Side chains at the interface of a minibinder and a Treponema protein

The surface covered by the binder ran along a helical stretch of the target, a zinc ribbon domain-containing protein from Treponema. A stripe of leucines and valines lay between charged side chains, with a more polar patch at one end. The binder, 69 residues long, set two helices against it. All structures and binding outcomes described here were computed rather than measured.

Target sequence: MEKLCVCKECGRIIDREFIYCPWCGEARLNIRERNSMEAVFDRLIESQNQCRDKQVETLKDRLDELDRELSTLALSVEMHR

Starting binder: PSSMEVEMALSEVAMGLEDVRRAIRNGEDAELPLAEAQRLMRRLRRLDRELAEQAMRMYLHNHGLVHAQ

Backbone model:
Amino acid sequence: MEKLCVCKECGRIIDREFIYCPWCGEARLNIRERNSMEAVFDRLIESQNQCRDKQVETLKDRLDELDRELSTLALSVEMHR
Amino acid sequence: PSSMEVEMALSEVAMGLEDVRRAIRNGEDAELPLAEAQRLMRRLRRLDRELAEQAMRMYLHNHGLVHAQ
């Protein structure tokens, strides 16, 4: 709950960490804070890169699990010939 | 390759593994389903490598604007 807020433009509930509302696209910061907004953009870009890296790592783990299962089944096939 | 393409390939490998398990469970010849599962796994490995390379290229692009050596 404390990690949520309401977008004042569209009234939808969004994650407090979002810089723009994903529903209406409005910035949550006023326009006079351009320097602060630039720093927030840099942090958002880095956060998105970290999320992509985590997704690649998660797929690697899933792939390795499937590979282990396949190897186990291959051995099972050989042993029960 | 898109992450959707990789997810589809993951599902295909999972189905291939289930086909091998079913053949073993039923006492059937499992060699054909095993070969297919191995082929699907090789394809998944290739797609995963391509996705990892794509992610690295995006990372370098985002940081390459520094022009530093």
């Amino acid at each position: 709950m404390e990690k949520l807020c309401v977008c004042k433009e569209c009234g939808r509930i969004i994650d407090r960490e979002f810089i723009y509302c994903p529903w209406c696209g409005e910035a949550r910061l006023n326009i006079r804070e351009r320097n602060s907004m630039e720093a927030v953009f840099d942090r958002l870009i880095e956060s998105q890169n970290q999320c992509r890296d985590k997704q690649v790592e998660t797929l690697k783990d899933r792939l390795d699990e499937l590979d282990r299962e396949l190897s186990t089944l291959a051995l099972s096939v050989e042993m029960h010939r | 390759p898109s992450s959707m393409e990789v997810e589809m390939a993951l599902s295909e490998v999972a189905m291939g593994l289930e086909d091998v398990r079913r053949a073993i469970r039923n006492g059937e010849d499992a060699e054909l389903p095993l070969a297919e599962a191995q082929r699907l796994m090789r394809r998944l490995r290739r797609l995963d490598r391509e996705l990892a390379e794509q992610a690295m290229r995006m990372y370098l692009h985002n940081h390459g604007l520094v022009h530093a050596q």

In the starting model, binder Leu10, Val13 and Leu17 on the first helix, and Leu34, Met41 and Leu44 on the second, lay along the target stripe from Leu59 to Val77. Binder Glu7, Arg21, Glu31 and Arg45 formed salt bridges beside it. Each mutant was made from and compared with the template, meaning the best design up to that point.

1. L10E/R45Y left the design a weaker predicted binder. Binder Leu10 had rested against target Leu59 and Arg62, while binder Arg45 had touched target Leu63 and paired with Asp64 and Asp67. The mutant could not be placed reliably on the target. A carboxylate beside the leucine stripe and the removal of two salt bridges were both possible costs.

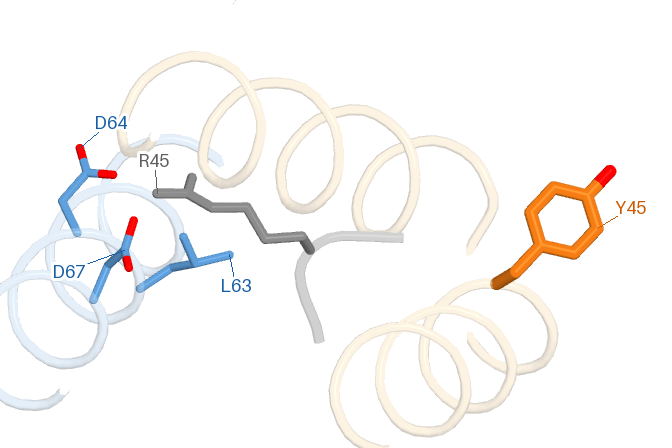
R45Y laid onto the earlier pose near target Leu63, Asp64 and Asp67, with the old side chain gray, the new one orange and target residues blue. Each close-up shows one of several predicted models, with close polar atoms joined by dashes; only those that persist from model to model count as bonds in the text.

2. The L17R/L34V mutant was predicted to bind less tightly than the template. Binder Leu17 had covered target Leu70 and Leu73, and binder Leu34 had met target Ala74 and Val77. No dependable model of the new complex emerged, but putting a charge into one nonpolar contact while shortening another probably suited this end of the stripe poorly.

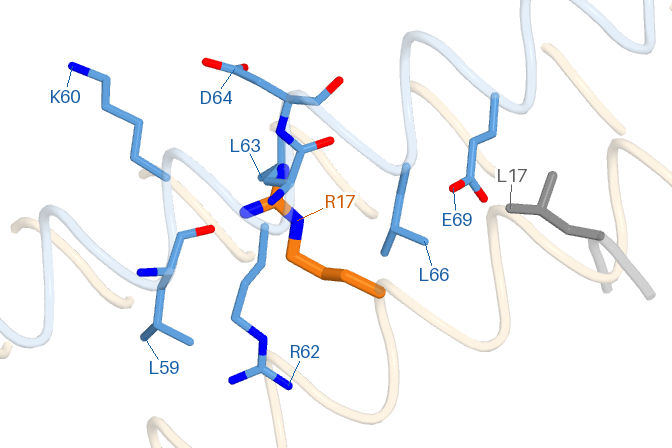
L17R laid onto the earlier pose, with target residues including Arg62, Leu63, Leu66 and Glu69.

3. The outcome of R21H/D48H was a large gain in predicted binding. At binder position 21, histidine kept the contact with target Leu73 but gave up the salt bridge to Glu69. Binder Asp48 had touched only target Leu63, whereas His48 also reached Leu59 and Lys60. Exchanging a carboxylate for a largely neutral ring beside these leucines was a plausible source of the gain, although neither substitution was tested alone. This mutant became the template.

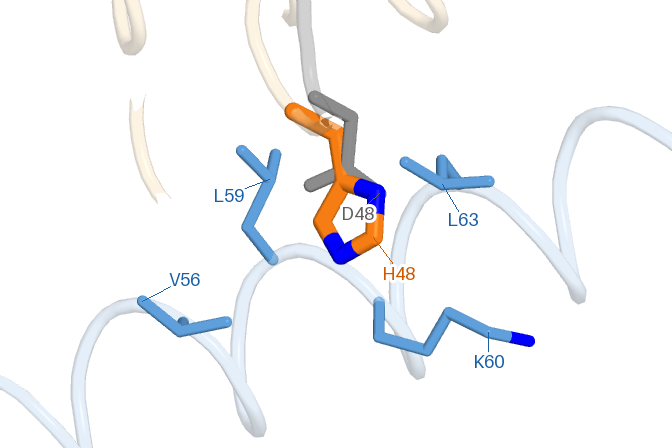
D48H with target Val56, Leu59, Lys60 and Leu63.

4. When the binder took on L44E, the result was a large loss of predicted binding. Binder Leu44 had sat against target Leu63, and the mutant had no well-defined placement. Burying a carboxylate means stripping away its water, and a leucine offers no charge or hydrogen bond in return, which likely explained the loss.

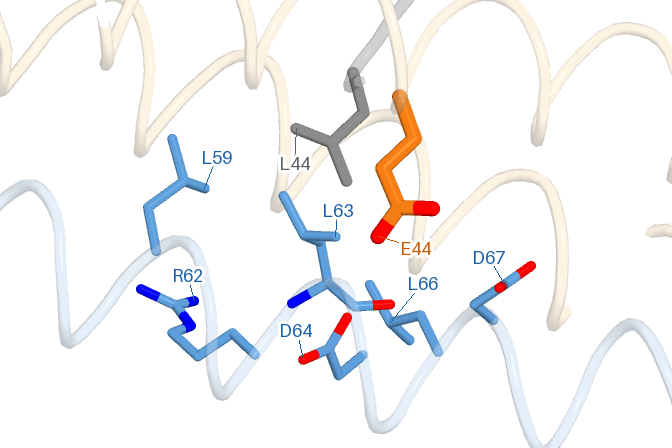
L44E laid onto the earlier pose, with target residues including Leu59, Leu63 and Leu66.

5. Q38F/R45F made the design a far weaker binder in the prediction. Binder Gln38 had lain against target Leu70, and binder Arg45 had touched target Leu63 while pairing with Asp67. Phenylalanine could not supply that ion pair, and two rigid rings may have crowded the interface, but the modelled complex was too uncertain to show this.

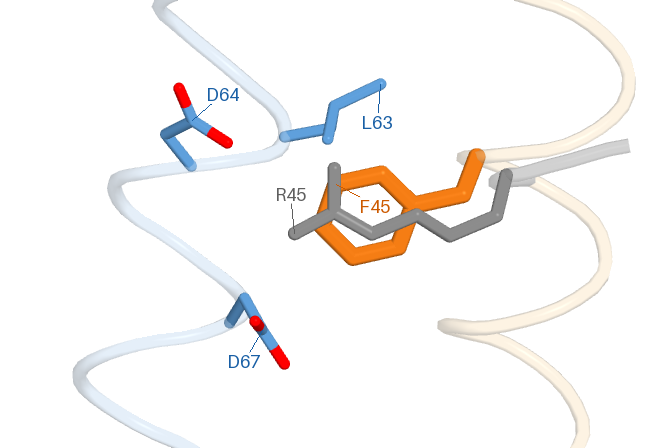
R45F laid onto the earlier pose, with target Leu63, Asp64 and Asp67.

6. The V13L/L44A mutant was predicted to bind more tightly than the template. Binder Leu13 kept valine's contact with target Leu66, while binder Ala44 only grazed target Leu63. Elsewhere, binder Leu10 left target Leu59 for Leu63 and Leu66, and binder His48 gained a hydrogen bond to the backbone of target Val56. Enlarging one side chain while shrinking another may have let the helices settle more closely on the target. Both substitutions were carried forward.

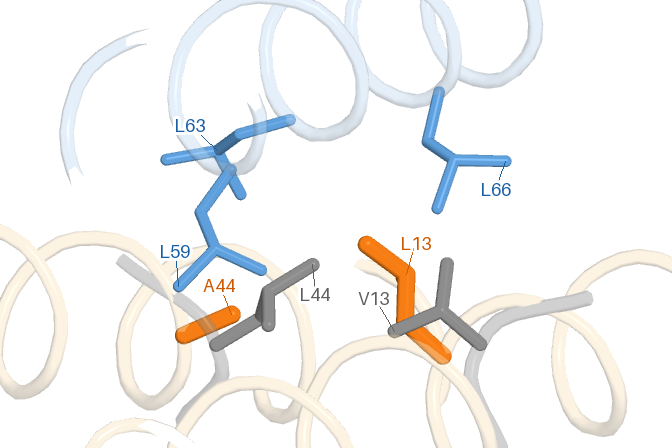
V13L and L44A with target Leu59, Leu63 and Leu66.

7. The outcome of A37T/A44E was a steep fall in computed binding. Binder Ala37 and Ala44 had lain just within reach of target Leu70 and Leu63, respectively, and the mutant gave no trustworthy complex. Threonine may have contributed, but the result agreed with mutant 4 in suggesting that glutamate was poorly tolerated at position 44.

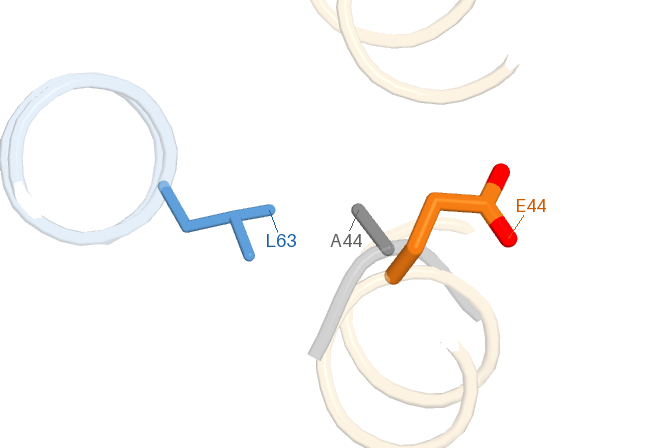
A44E with target Leu63.

8. When the binder took on L13W/H48Y, predicted binding dropped sharply. Binder Trp13 spread from target Leu66 onto Leu63, Asp67 and Leu70, and binder Tyr48 kept histidine's neighbours but lost the hydrogen bond to the backbone of target Val56. Binder Met41 also lost target Leu63 and Asp67, and binder Arg45 lost its bridge to target Asp64. The bulky indole may have won its contacts at the expense of existing ones.

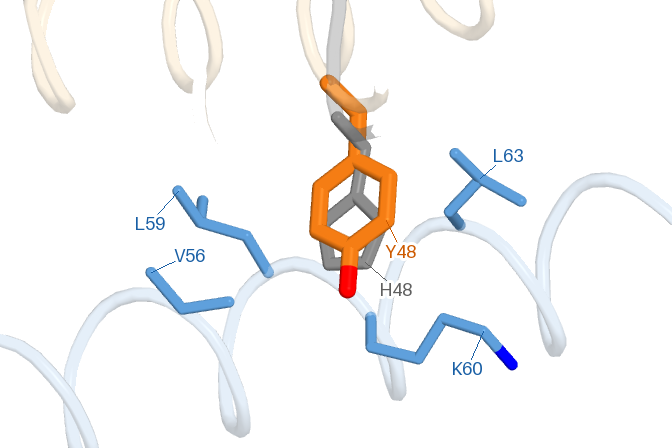
H48Y with target Val56, Leu59, Lys60 and Leu63.

9. L10Q/H21R left the design about as good a predicted binder, and the template was kept. Binder Gln10 lost target Leu63, stayed against Arg62 and Leu66, and formed a hydrogen bond to the backbone of Leu59. Binder Arg21 restored the salt bridge to target Glu69. That reversal hinted that His48 mattered more than His21 in mutant 3, although Gln10 complicated the comparison.

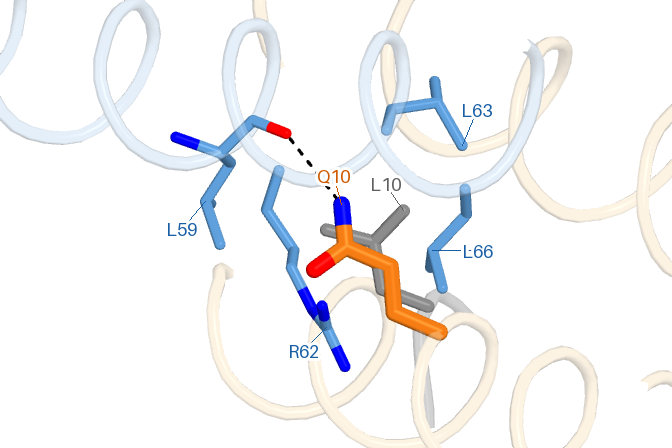
L10Q with target Leu59, Arg62, Leu63 and Leu66.

10. The L13M/R45N mutant was expected to hold the target less tightly than the template. Binder Met13 reached target Leu70 as well as Leu66, while binder Asn45 kept target Leu63 but lost the bridges to Asp64 and Asp67. Farther away, binder Ala30 parted from target Val77, and binder Asn62 from target Ile45 and Asn49. These losses at both ends suggested a change in seating that went beyond the missing ion pairs.

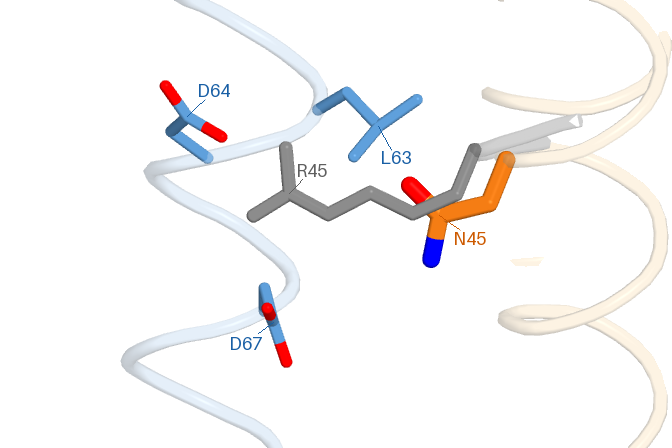
R45N with target Leu63, Asp64 and Asp67.

11. The outcome of L17F was a loss of predicted binding. Binder Phe17 retained target Leu66, Leu70 and Leu73 and added Glu69. Target Leu66 exchanged binder Leu10 for Met41 as a partner, and binder Glu7 gained a salt bridge to target Arg62. These contacts did not explain the loss, though leucine's shape may have fitted better than a flat ring.

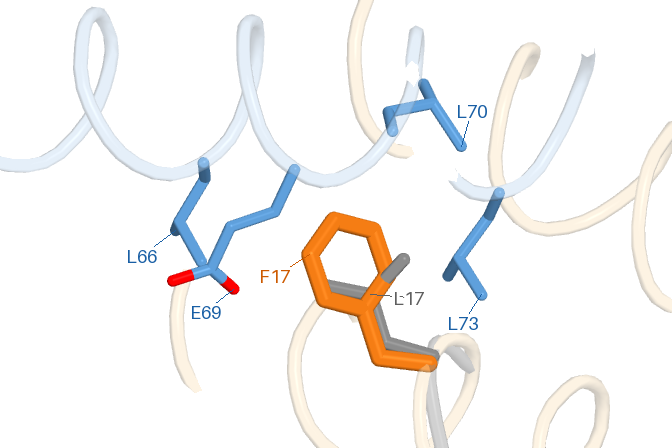
L17F with target Leu66, Glu69, Leu70 and Leu73, the old binder laid onto the new pose.

12. When the binder took on H63M, computed binding hardly changed. Binder His63 had only brushed target Asn49, and methionine found no consistent partner, so there was apparently little to gain or lose here. The template stayed as it was.

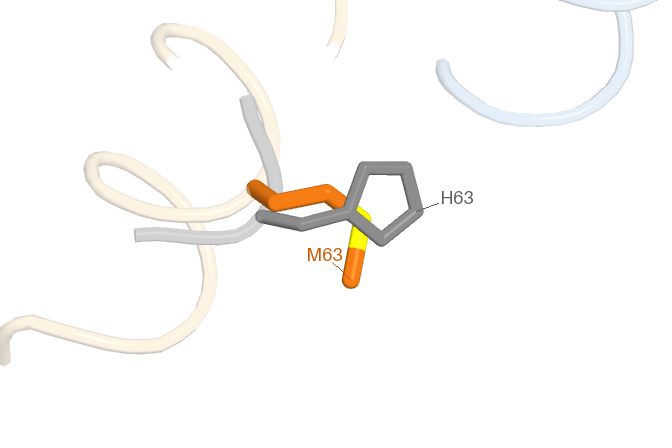
H63M, the old binder laid onto the new pose, with no target residue near enough to draw.

13. M41Y/R45A left predicted binding about level and was not retained. Binder Tyr41 covered target Leu63, Asp67 and Leu70, as methionine had. Binder Ala45 still touched target Leu63 but had no salt bridges, and binder Asn62 lost target Ile45. The bridges thus appeared dispensable in this combination, perhaps because tyrosine compensated, which cautioned against blaming earlier losses on position 45 alone.

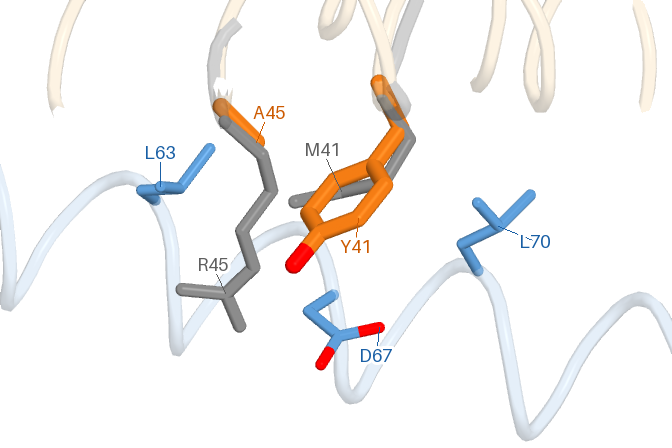
M41Y and R45A with target Leu63, Asp67 and Leu70, the old binder laid onto the new pose.

14. Taken alone, A55Q was predicted to give binding about as tight as that of the template, which was kept. Binder Gln55 leaned on target Arg52, as alanine had, and found no new partner. Binder Glu7 gained contact with target Leu59, while binder Asn62 lost its hydrogen bond to target Asn49.

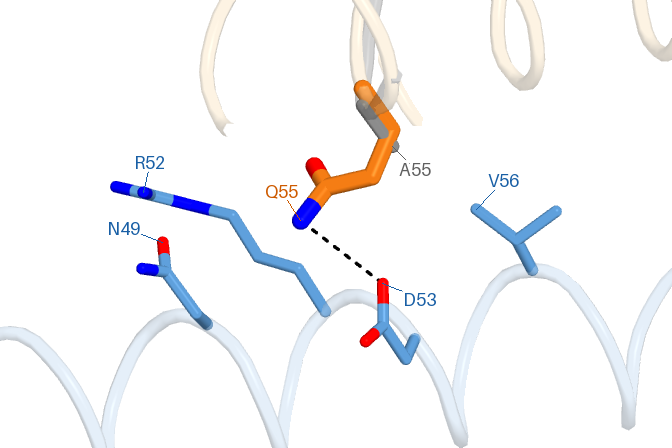
A55Q with target Asn49, Arg52, Asp53 and Val56.

15. The outcome of E7K was no real change in predicted binding, and the template stood. Binder Glu7 had only skimmed target Leu59 and Arg62, and lysine lay against that same leucine. The charge reversal was probably tolerated because this glutamate made no steady salt bridge in the template.

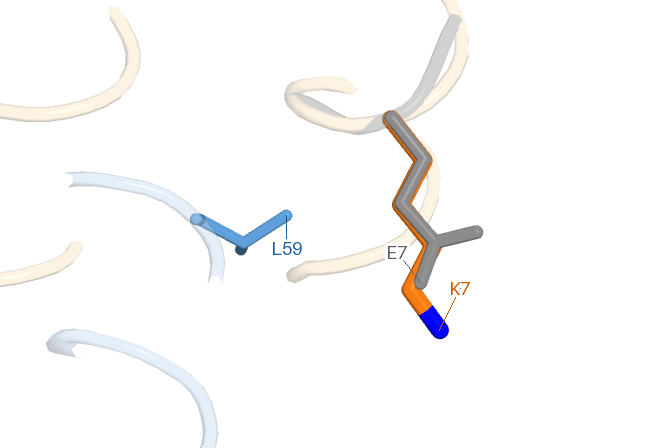
E7K with target Leu59, the old binder laid onto the new pose.

16. When the binder took on L10A/A44L, modelled binding stayed about the same. Binder Ala10 gave up most of leucine's contact with target Arg62, Leu63 and Leu66, while binder Leu44 regained target Leu63. Binder Arg45 lost its bridge to target Asp64. Bulk added on one helix may have offset bulk removed from the other. Neither substitution was carried forward.

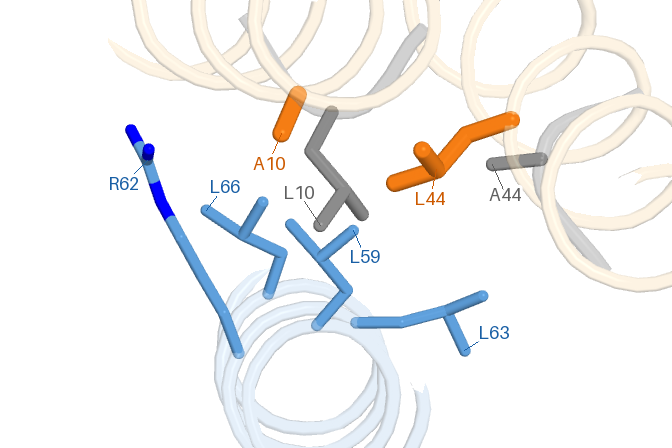
L10A and A44L with target Leu59, Arg62, Leu63 and Leu66.

17. E31Q/N62F left the design a roughly equal predicted binder and was set aside. Binder Gln31 lost the salt bridge to target Arg81, and binder Phe62 kept target Ile45 but lost the hydrogen bond to Asn49. Both polar contacts lay at the ends of the interface, where competition from water may have limited their value.

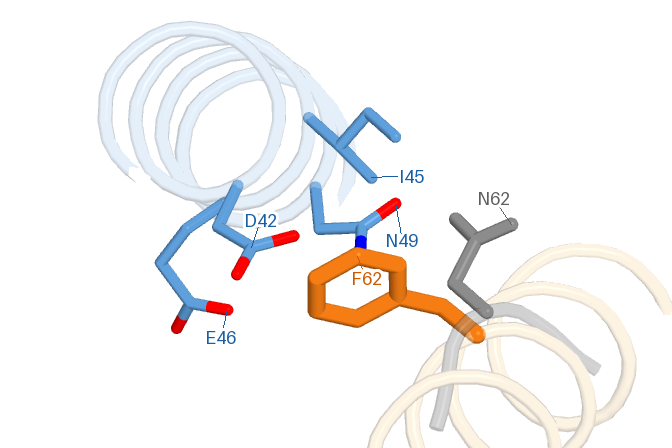
N62F with target Asp42, Ile45, Glu46 and Asn49, the old binder laid onto the new pose.

18. Taken alone, Y59R was predicted to give tighter binding than the template. Binder Tyr59 had made no lasting contact, whereas arginine formed salt bridges with target Glu46 and Asp53 and lay against Asn49. These two acids sat two helical turns apart on the same face, and a long, positively charged side chain between them likely accounted for the gain. This mutant became the template, although binder His21 lost its contact with target Leu73.

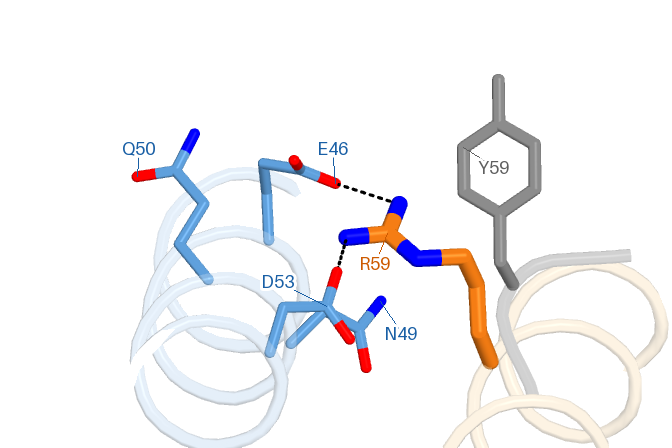
Y59R with target Glu46, Asn49, Gln50 and Asp53.

19. The outcome of R22E/M58I was no appreciable change in computed binding, so neither substitution was kept. Binder position 22 had no regular target partner with either charge. Binder Ile58 rested on target Arg52 as methionine had, suggesting that either nonpolar side chain served.

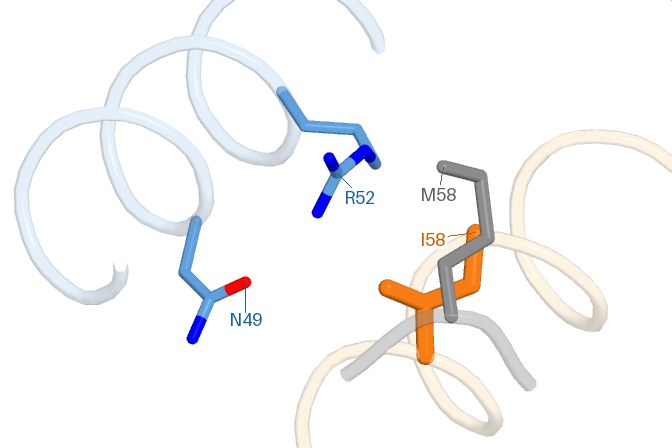
M58I with target Asn49 and Arg52.

The best design overall was mutant 18, which carried V13L/R21H/L44A/D48H/Y59R. It was predicted to bind far better than the starting design, and its interface was modelled with confidence.

Final binder: PSSMEVEMALSELAMGLEDVHRAIRNGEDAELPLAEAQRLMRRARRLHRELAEQAMRMRLHNHGLVHAQ

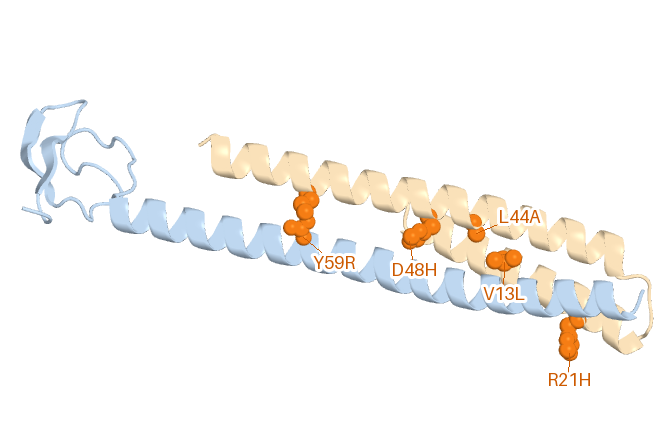
The whole final complex, with the target pale blue, the binder pale orange and side chains that differ from the start as orange spheres.

The predictions favored a nonpolar core of moderately sized side chains along the target's leucine stripe. Binder Leu10, Leu13, Leu17 and Met41 covered target Leu63, Leu66, Leu70 and Leu73, and binder Ile24 and Leu34 extended the cover to target Val77. Leucine at binder position 13 did well together with alanine at 44, while positions 10 and 41 accepted other residues in particular pairings.

Beside that core, the predictions favored histidine at binder position 48, which combined packing with a hydrogen bond to the backbone of target Val56, and arginine at binder position 59, between target Glu46 and Asp53. Only the arginine's benefit was isolated by a single substitution. Binder Arg45 complemented target Asp64 and Asp67 but was not always needed, and the substitutions tried at binder positions 7, 22, 31, 55, 58, 62 and 63 made little difference.

The clearest things to avoid in the binder were glutamate at position 44 and phenylalanine at 17, each of which lowered predicted binding on its own. Pairs that brought charge to position 10 or 17, or large rings to 13 and 48 or to 38 and 45, were also disfavored.